The target is the copper chaperone PCu(A)C from Pseudoalteromonas.

Target sequence: MYKRIMSALWMLLAVQSQAAEEALTIDSVVPSHMELAFPNDAKVYPDSSDFTVLNTVLMSNDSGERFATVTLKNQSSGRRTLTQKHLLALTANGQRIMPMELSEHFNGGETLSLTLSFGESKFPLLQVYTRN

Starting minibinder: QNPFPFFSAEQREYVINILARYFTRAKLTKEEIEEYLKELKENGWSPEQMALAEEAAKRVIEARQ

Folding the sequences together gives this model.
Amino acid sequence: MYKRIMSALWMLLAVQSQAAEEALTIDSVVPSHMELAFPNDAKVYPDSSDFTVLNTVLMSNDSGERFATVTLKNQSSGRRTLTQKHLLALTANGQRIMPMELSEHFNGGETLSLTLSFGESKFPLLQVYTRN
Amino acid sequence: QNPFPFFSAEQREYVINILARYFTRAKLTKEEIEEYLKELKENGWSPEQMALAEEAAKRVIEARQ
């Protein structure tokens, strides 16, 4: 009896360990129209763009790496390229950080969902945003 | 008069819940939570922002009892 339980637990741990390298746990879904007014004394802003964030799911793994799956729309009729400079995340200590380097092409009016990496952080993410 | 620019009730609860989940998942001790709060204050969190973090800490510590 205990050997079967230990074997099942070990297989569950092995599967979880293998999945944990890629597995993301949802920390939060950012409510629609959420606007957090943290001080911005350093005046850190995303580059202006035609991208609008429609939805954000904040995630992390067991290593404390922070991610966000962000649904973005290119509001323009022309092709646009999204880069890390167009995005910022607000961390729980009030810092503003860019995602790791990215380049994603959007056709005019296109909506895409992307998983962005922000690296390891002691502080969870609160919000991801663009600037128009 | 200025209810924003800081936080609505929904925004307060959102921040409190994210911090509380973080304290729980990271298994921070009471002392580690207090050190985290001190770091937020040193990083320039306002009294209103600190009240959110303190509420998150209170909820986590009380849930452990």

Every structure and binding outcome here is predicted by computation, and none is measured.

## Mutant 1

Binder phenylalanine 6 goes to leucine and tryptophan 45 to valine. Neither loop residue has assignable contacts, since the starting design has no reliable docked position. Predicted affinity rises, and this becomes the parent sequence. Val45 rests against target Asn93, while Leu6 only grazes target Ala37. Trimming bulky rings may let the binder settle, though either substitution could be responsible.

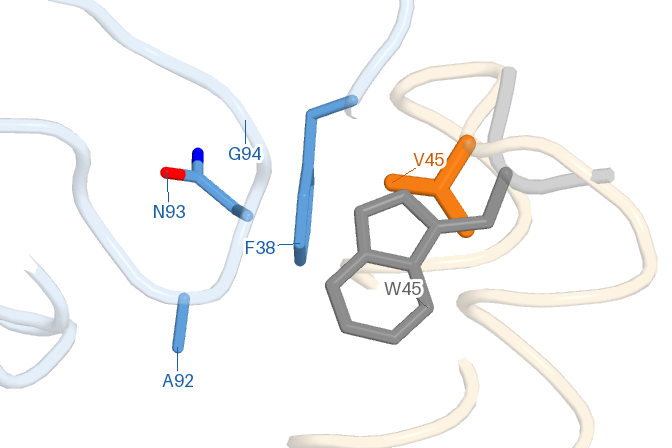
Tryptophan 45 to valine, with the old side chain gray, the new one orange, and target Phe38, Ala92 and Asn93 blue. Dashes in these pictures mark polar contacts in a single prediction; the discussion ignores those that don't recur across predictions.

## Mutant 2

Tyrosine 36, which lies against target Phe123, goes to methionine, and glutamine 49, against target Phe38, to lysine. Predicted affinity is lower, so the parent stays. The complex becomes uncertain, perhaps through losing a ring-to-ring contact or putting charge beside a nonpolar residue.

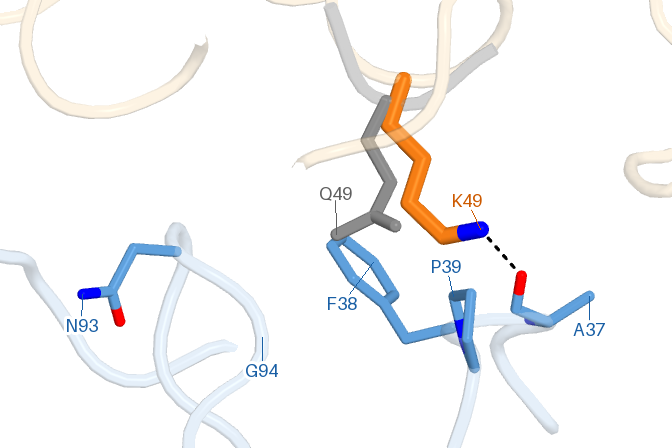
Glutamine 49 to lysine, near target Phe38 and Pro39.

## Mutant 3

The substitutions are tyrosine 14 to aspartate and glutamate 39 to aspartate. Tyr14 covers target Val30, Pro31 and Met34 and hydrogen-bonds to the target's Leu126 backbone. Glu39 contacts target Phe123 and salt-bridges to target Lys122. Predicted affinity falls sharply, and no clear binding mode remains. Aspartate is probably a poor replacement for a ring on a hydrophobic patch, and may reach the lysine less easily than glutamate.

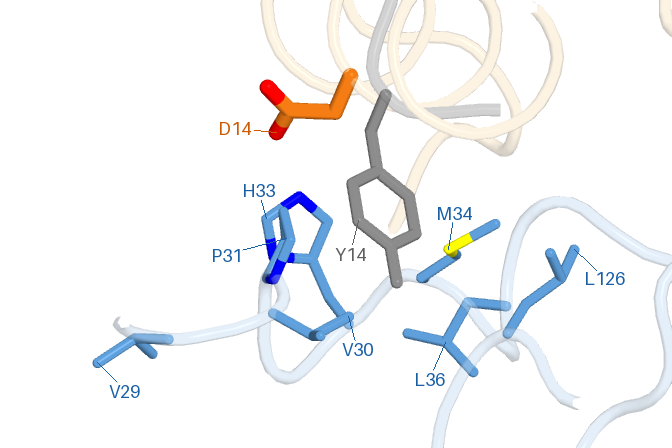
Tyrosine 14 to aspartate, among target Val30, Pro31, Met34 and Leu126.

## Mutant 4

Leucine 19 goes to lysine, arginine 21 to glutamine and valine 45 to serine. The originals meet target Pro124, the Asp27 backbone and Asn93, respectively. Predicted affinity is much lower, and the binder cannot be placed reliably. Making two nonpolar contact residues charged or polar is a likely cost.

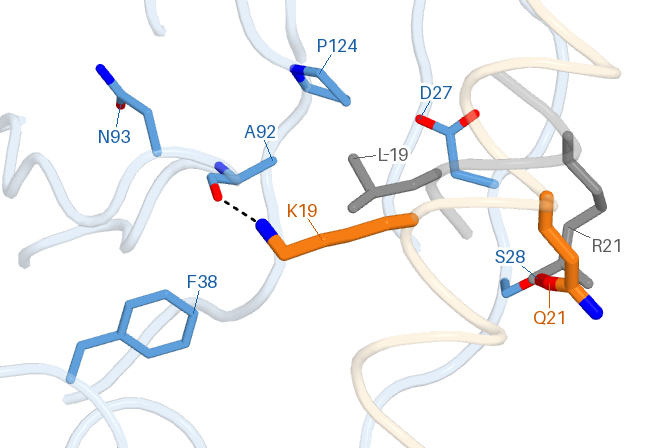
Leucine 19 to lysine and arginine 21 to glutamine, near target Pro124 and Asp27.

## Mutant 5

Glutamate 10, hydrogen-bonded to target His33, goes to alanine, and serine 46, just brushing target Pro39, to aspartate. Predicted affinity falls. With the docking uncertain, the lost hydrogen bond and the new loop charge are both possible causes.

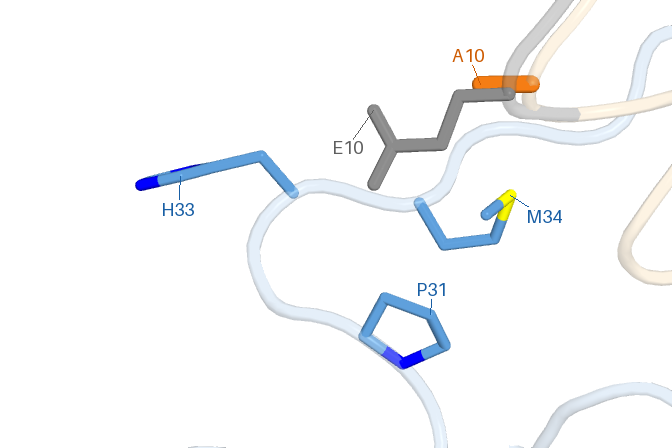
Glutamate 10 to alanine, beside target Pro31, His33 and Met34.

## Mutant 6

This mutant takes phenylalanine 7 to leucine, glutamine 11 to glutamate and arginine 25 to lysine. Phe7 touches target Phe38, Gln11 meets target Met34 and the Glu35 backbone, and Arg25 engages target Thr25, Ile26 and Asp27.

Predicted affinity is higher, and all three enter the parent sequence. Leu7 and Glu11 each add contact with target Leu36. Lys25 keeps the hydrogen bond to the target's Ile26 backbone and the Asp27 salt bridge, and now hydrogen-bonds to target Thr25. Wider hydrophobic coverage and that new bond may both help.

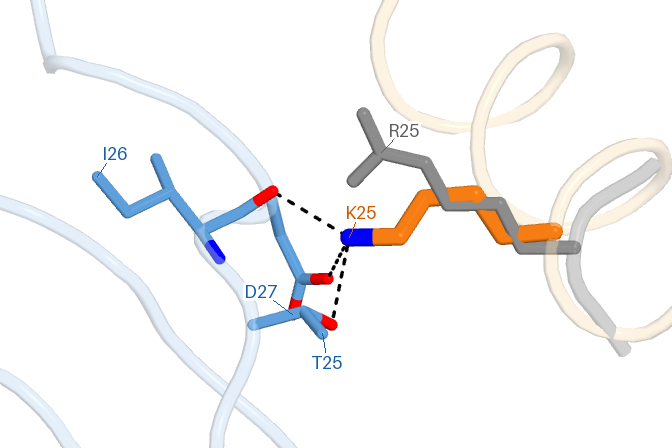
Arginine 25 to lysine, facing target Thr25, Ile26 and Asp27.

## Mutant 7

Leucine 40, seated against target Asn93 and Phe123, goes to asparagine, and glutamine 49, against target Phe38, to isoleucine. Predicted affinity falls steeply, leaving no dependable complex. A polar amide probably suits target Phe123 poorly, though the branched isoleucine could also misfit.

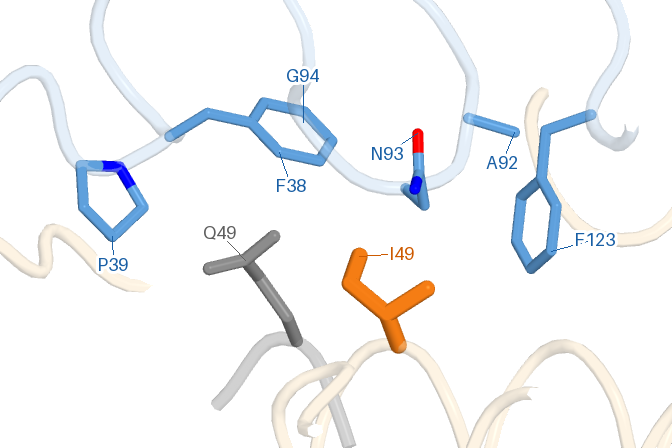
Glutamine 49 to isoleucine, near target Phe38, Pro39 and Asn93.

## Mutant 8

Glutamate 11 goes to aspartate and lysine 25 to asparagine. Glu11 lies across target Met34 and Leu36, while Lys25 bonds to the target strand from Thr25 to Asp27. The result is far lower predicted affinity and no settled binding mode. Both replacements are shorter and may fail to reach, and neutral asparagine cannot form a salt bridge.

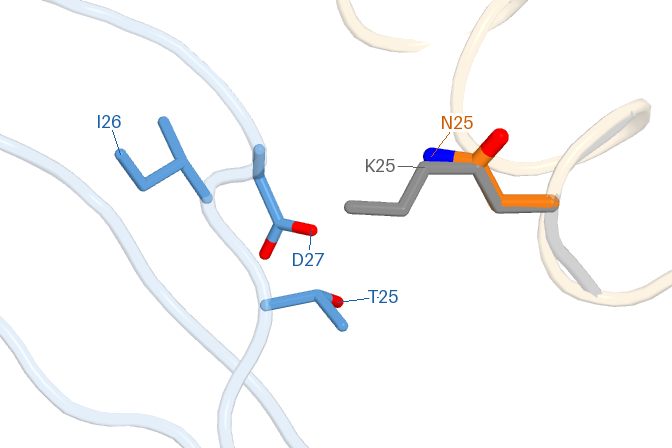
Lysine 25 to asparagine, overlaid on the parent's pose beside target Thr25, Ile26 and Asp27.

## Mutant 9

Leucine 7 and tyrosine 14 both go to methionine, and isoleucine 18 to leucine. Leu7 touches target Leu36 and Phe38, Tyr14 covers the patch around target Pro31, and Ile18 meets target Ser28 and Leu126. Predicted affinity is much lower, and the docking is unresolved. All three replacements are nonpolar, which suggests that shape, or the tyrosine's hydrogen bond, matters beyond hydrophobicity.

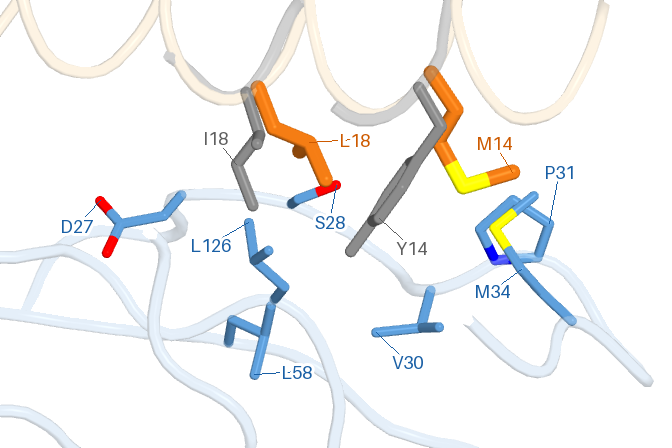
Tyrosine 14 to methionine and isoleucine 18 to leucine, overlaid on the parent's pose near target Ser28, Pro31 and Leu126.

## Mutant 10

Here leucine 7 goes to tryptophan, tyrosine 36 to methionine and asparagine 43 to arginine. Leu7 sits on target Leu36 and Phe38, Tyr36 on target Phe123, and Asn43 skims target Asn93 and Phe123. Predicted affinity falls a long way, with no trustworthy complex to inspect. Tryptophan may be too bulky, and Met36 is again suspect, as in mutant 2.

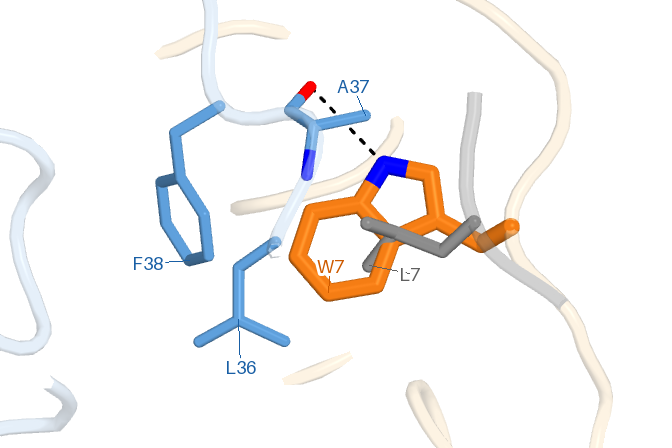
Leucine 7 to tryptophan, beside target Leu36, Ala37 and Phe38.

## Mutant 11

Glutamate 11, on target Met34 and Leu36, goes to tyrosine, and leucine 40, on target Asn93 and Phe123, to valine. Predicted affinity is far lower. Tyr11 keeps only target Met34 and Val40 only target Asn93, while binder Leu7, Tyr14 and Val15 all lose target Leu36. New contacts with target Ser28 and the Asn93 backbone apparently cannot repay the lost hydrophobic packing.

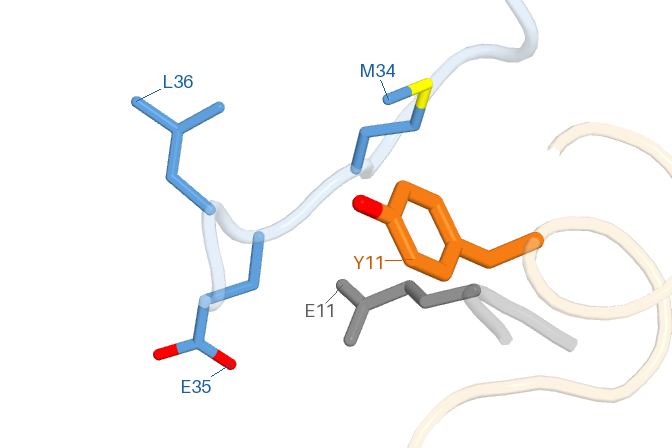
Glutamate 11 to tyrosine, beside target Met34, Glu35 and Leu36.

## Mutant 12

Leucine 6 goes to methionine, valine 15 to aspartate and tyrosine 22 to alanine. Leu6 has no consistent partner, Val15 touches target Leu36 and Phe38, and Tyr22 rests on target Pro124 while hydrogen-bonding to the Lys122 backbone. Predicted affinity falls heavily, and the binder's placement becomes unclear. Burying a charge at 15 and removing the ring at 22 are the likeliest problems.

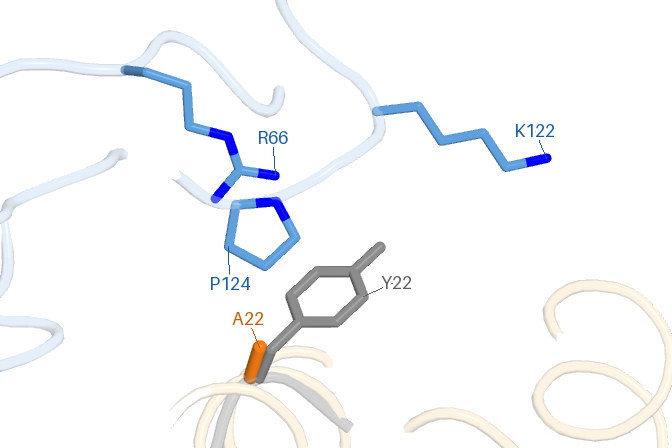
Tyrosine 22 to alanine, overlaid on the parent's pose near target Arg66, Lys122 and Pro124.

## Mutant 13

The substitutions are glutamate 10 to phenylalanine, lysine 25 to tryptophan and glutamate 39 to isoleucine. Glu10 hardly reaches target Met34, whereas Lys25 and Glu39 pair with target Asp27 and Lys122. Predicted affinity is much lower, and no convincing complex forms. Removing the binder's half of both salt bridges is a plausible cause.

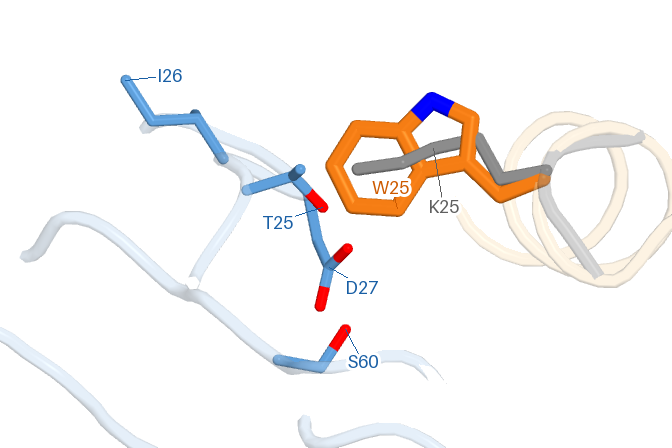
Lysine 25 to tryptophan, overlaid on the parent's pose near target Thr25, Asp27 and Ser60.

## Mutant 14

Arginine 21 and tyrosine 22 both go to histidine. They hydrogen-bond to the target backbone at Asp27 and Lys122, respectively, and Tyr22 also touches target Pro124. Predicted affinity rises, making this the parent sequence. His22 preserves both tyrosine contacts, while His21 both hydrogen-bonds to and lies against target Asp27. That closer fit may explain the gain, but neither substitution is tested alone.

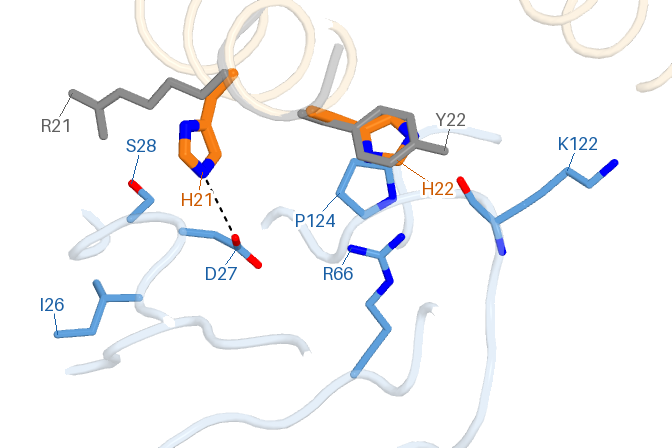
Arginine 21 and tyrosine 22 to histidine, near target Asp27, Lys122 and Pro124.

## Mutant 15

Glutamate 11 goes to phenylalanine and isoleucine 18 to glutamine. In this parent, Glu11 meets target Met34, Leu36 and the Glu35 backbone, and Ile18 meets target Ser28 and Leu126. Predicted affinity falls sharply. Phe11 touches target Met34, Ala37 and Phe38, and Gln18 hydrogen-bonds to target Ser28. However, binder Leu7 loses target Leu36 and Phe38, and Tyr14 loses target Val30. The new contacts seem to come at the expense of better packing.

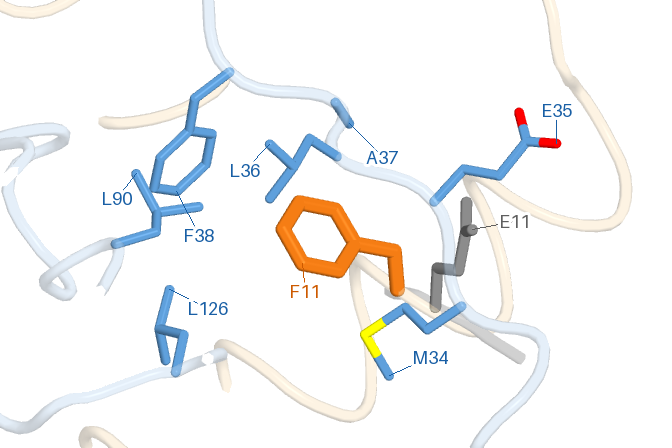
Glutamate 11 to phenylalanine, among target Met34, Leu36, Ala37 and Phe38.

## Mutant 16

Leucine 7, on target Leu36 and Phe38, goes to valine, and serine 46, on target Pro39, to tryptophan. Predicted affinity is lower. Val7 makes no lasting contact, probably because it is too short, and Trp46 finds no partner beyond the same proline.

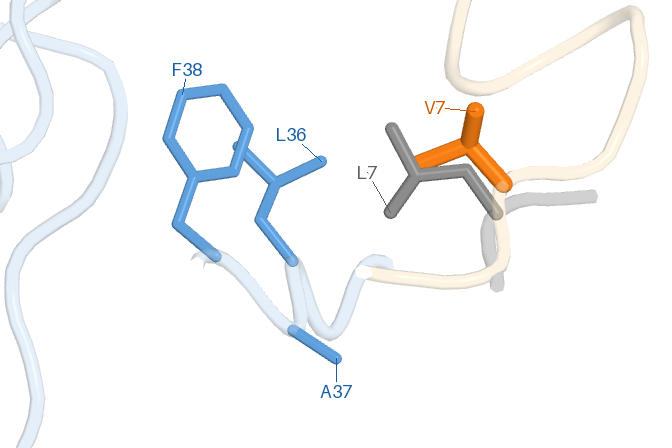
Leucine 7 to valine, beside target Leu36, Ala37 and Phe38.

## Mutant 17

Isoleucine 18, on target Ser28 and Leu126, goes to valine, and tyrosine 36, on target Phe123, to phenylalanine. Predicted affinity is higher, and both are kept. Val18 now touches target Pro124 and Leu126, and Phe36 touches target Phe123 and Pro124, although binder Glu39 loses target Phe123. The slightly smaller pair may close more snugly around the proline.

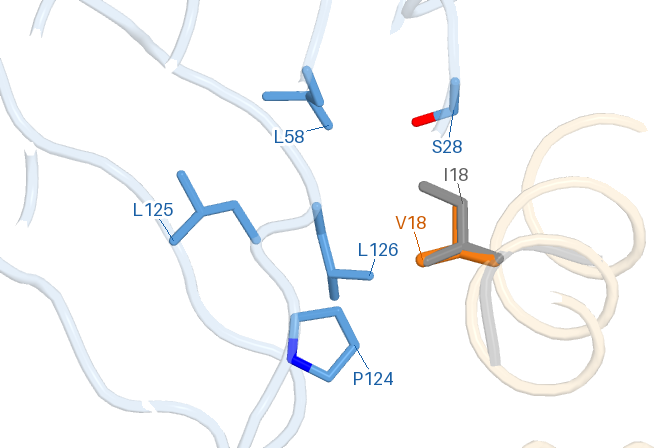
Isoleucine 18 to valine, near target Ser28, Pro124 and Leu126.

## Mutant 18

Glutamate 10 goes to isoleucine and tyrosine 14 to leucine. Glu10 only brushes target Pro31 and Met34, while Tyr14 contacts target Val30, Pro31, Met34 and Leu126 and makes its backbone hydrogen bond. Predicted affinity is far lower, with no well-defined complex. Leucine supplies neither ring nor hydroxyl, which probably matters more than the peripheral change at 10.

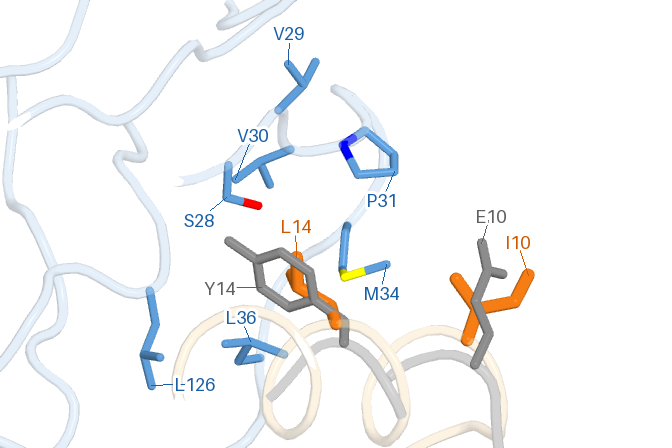
Tyrosine 14 to leucine and glutamate 10 to isoleucine, near target Val30, Pro31, Met34 and Leu126.

## What this target wants

The best design is mutant 17, which also carries the substitutions of mutants 1, 6 and 14. Its interface is confidently modelled, and its predicted affinity is far higher than the starting design's.

Final sequence: QNPFPLLSAEEREYVINVLAHHFTKAKLTKEEIEEFLKELKENGVSPEQMALAEEAAKRVIEARQ

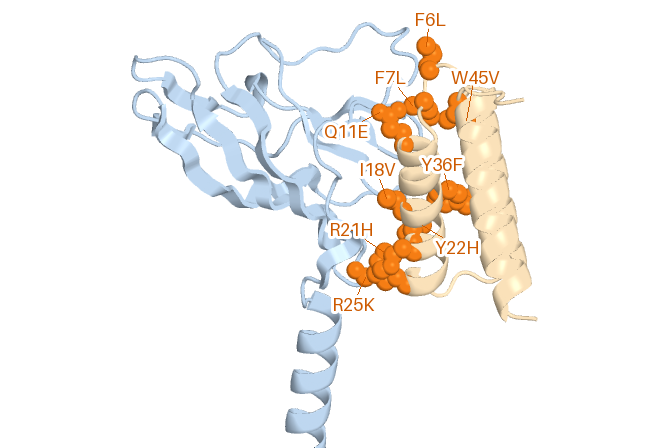
The final complex, with the target pale blue, the binder pale orange and side chains that differ from the start as orange spheres.

Because substitutions always come in groups, preferences at single positions are inferences. The predictions favor a first helix built around binder Tyr14, whose ring covers target Val30, Pro31 and Met34 and which hydrogen-bonds to the target's Leu126 backbone. Every mutant that replaces it has much lower predicted affinity.

Around it, they favor closely fitted nonpolar side chains. Binder Leu7 and Val15 cover target Leu36 and Phe38. Binder Val18, Leu19, Phe36 and Leu40 share target Phe123, Pro124 and Leu126, and a compact Val45 meets target Asn93.

They also favor polar residues with the reach to fit. Binder Lys25 and His21 engage target Asp27, while binder Glu39 and His22 engage the charge and backbone of target Lys122. Binder Glu11 lies along target Met34 and Leu36, and Gln49 against target Phe38.

The predictions argue against charged or polar residues at binder positions 15, 18, 19 and 40, aromatic rings at 11, a side chain much larger or shorter than leucine at 7, losing the ring at 36, and giving up either salt bridge.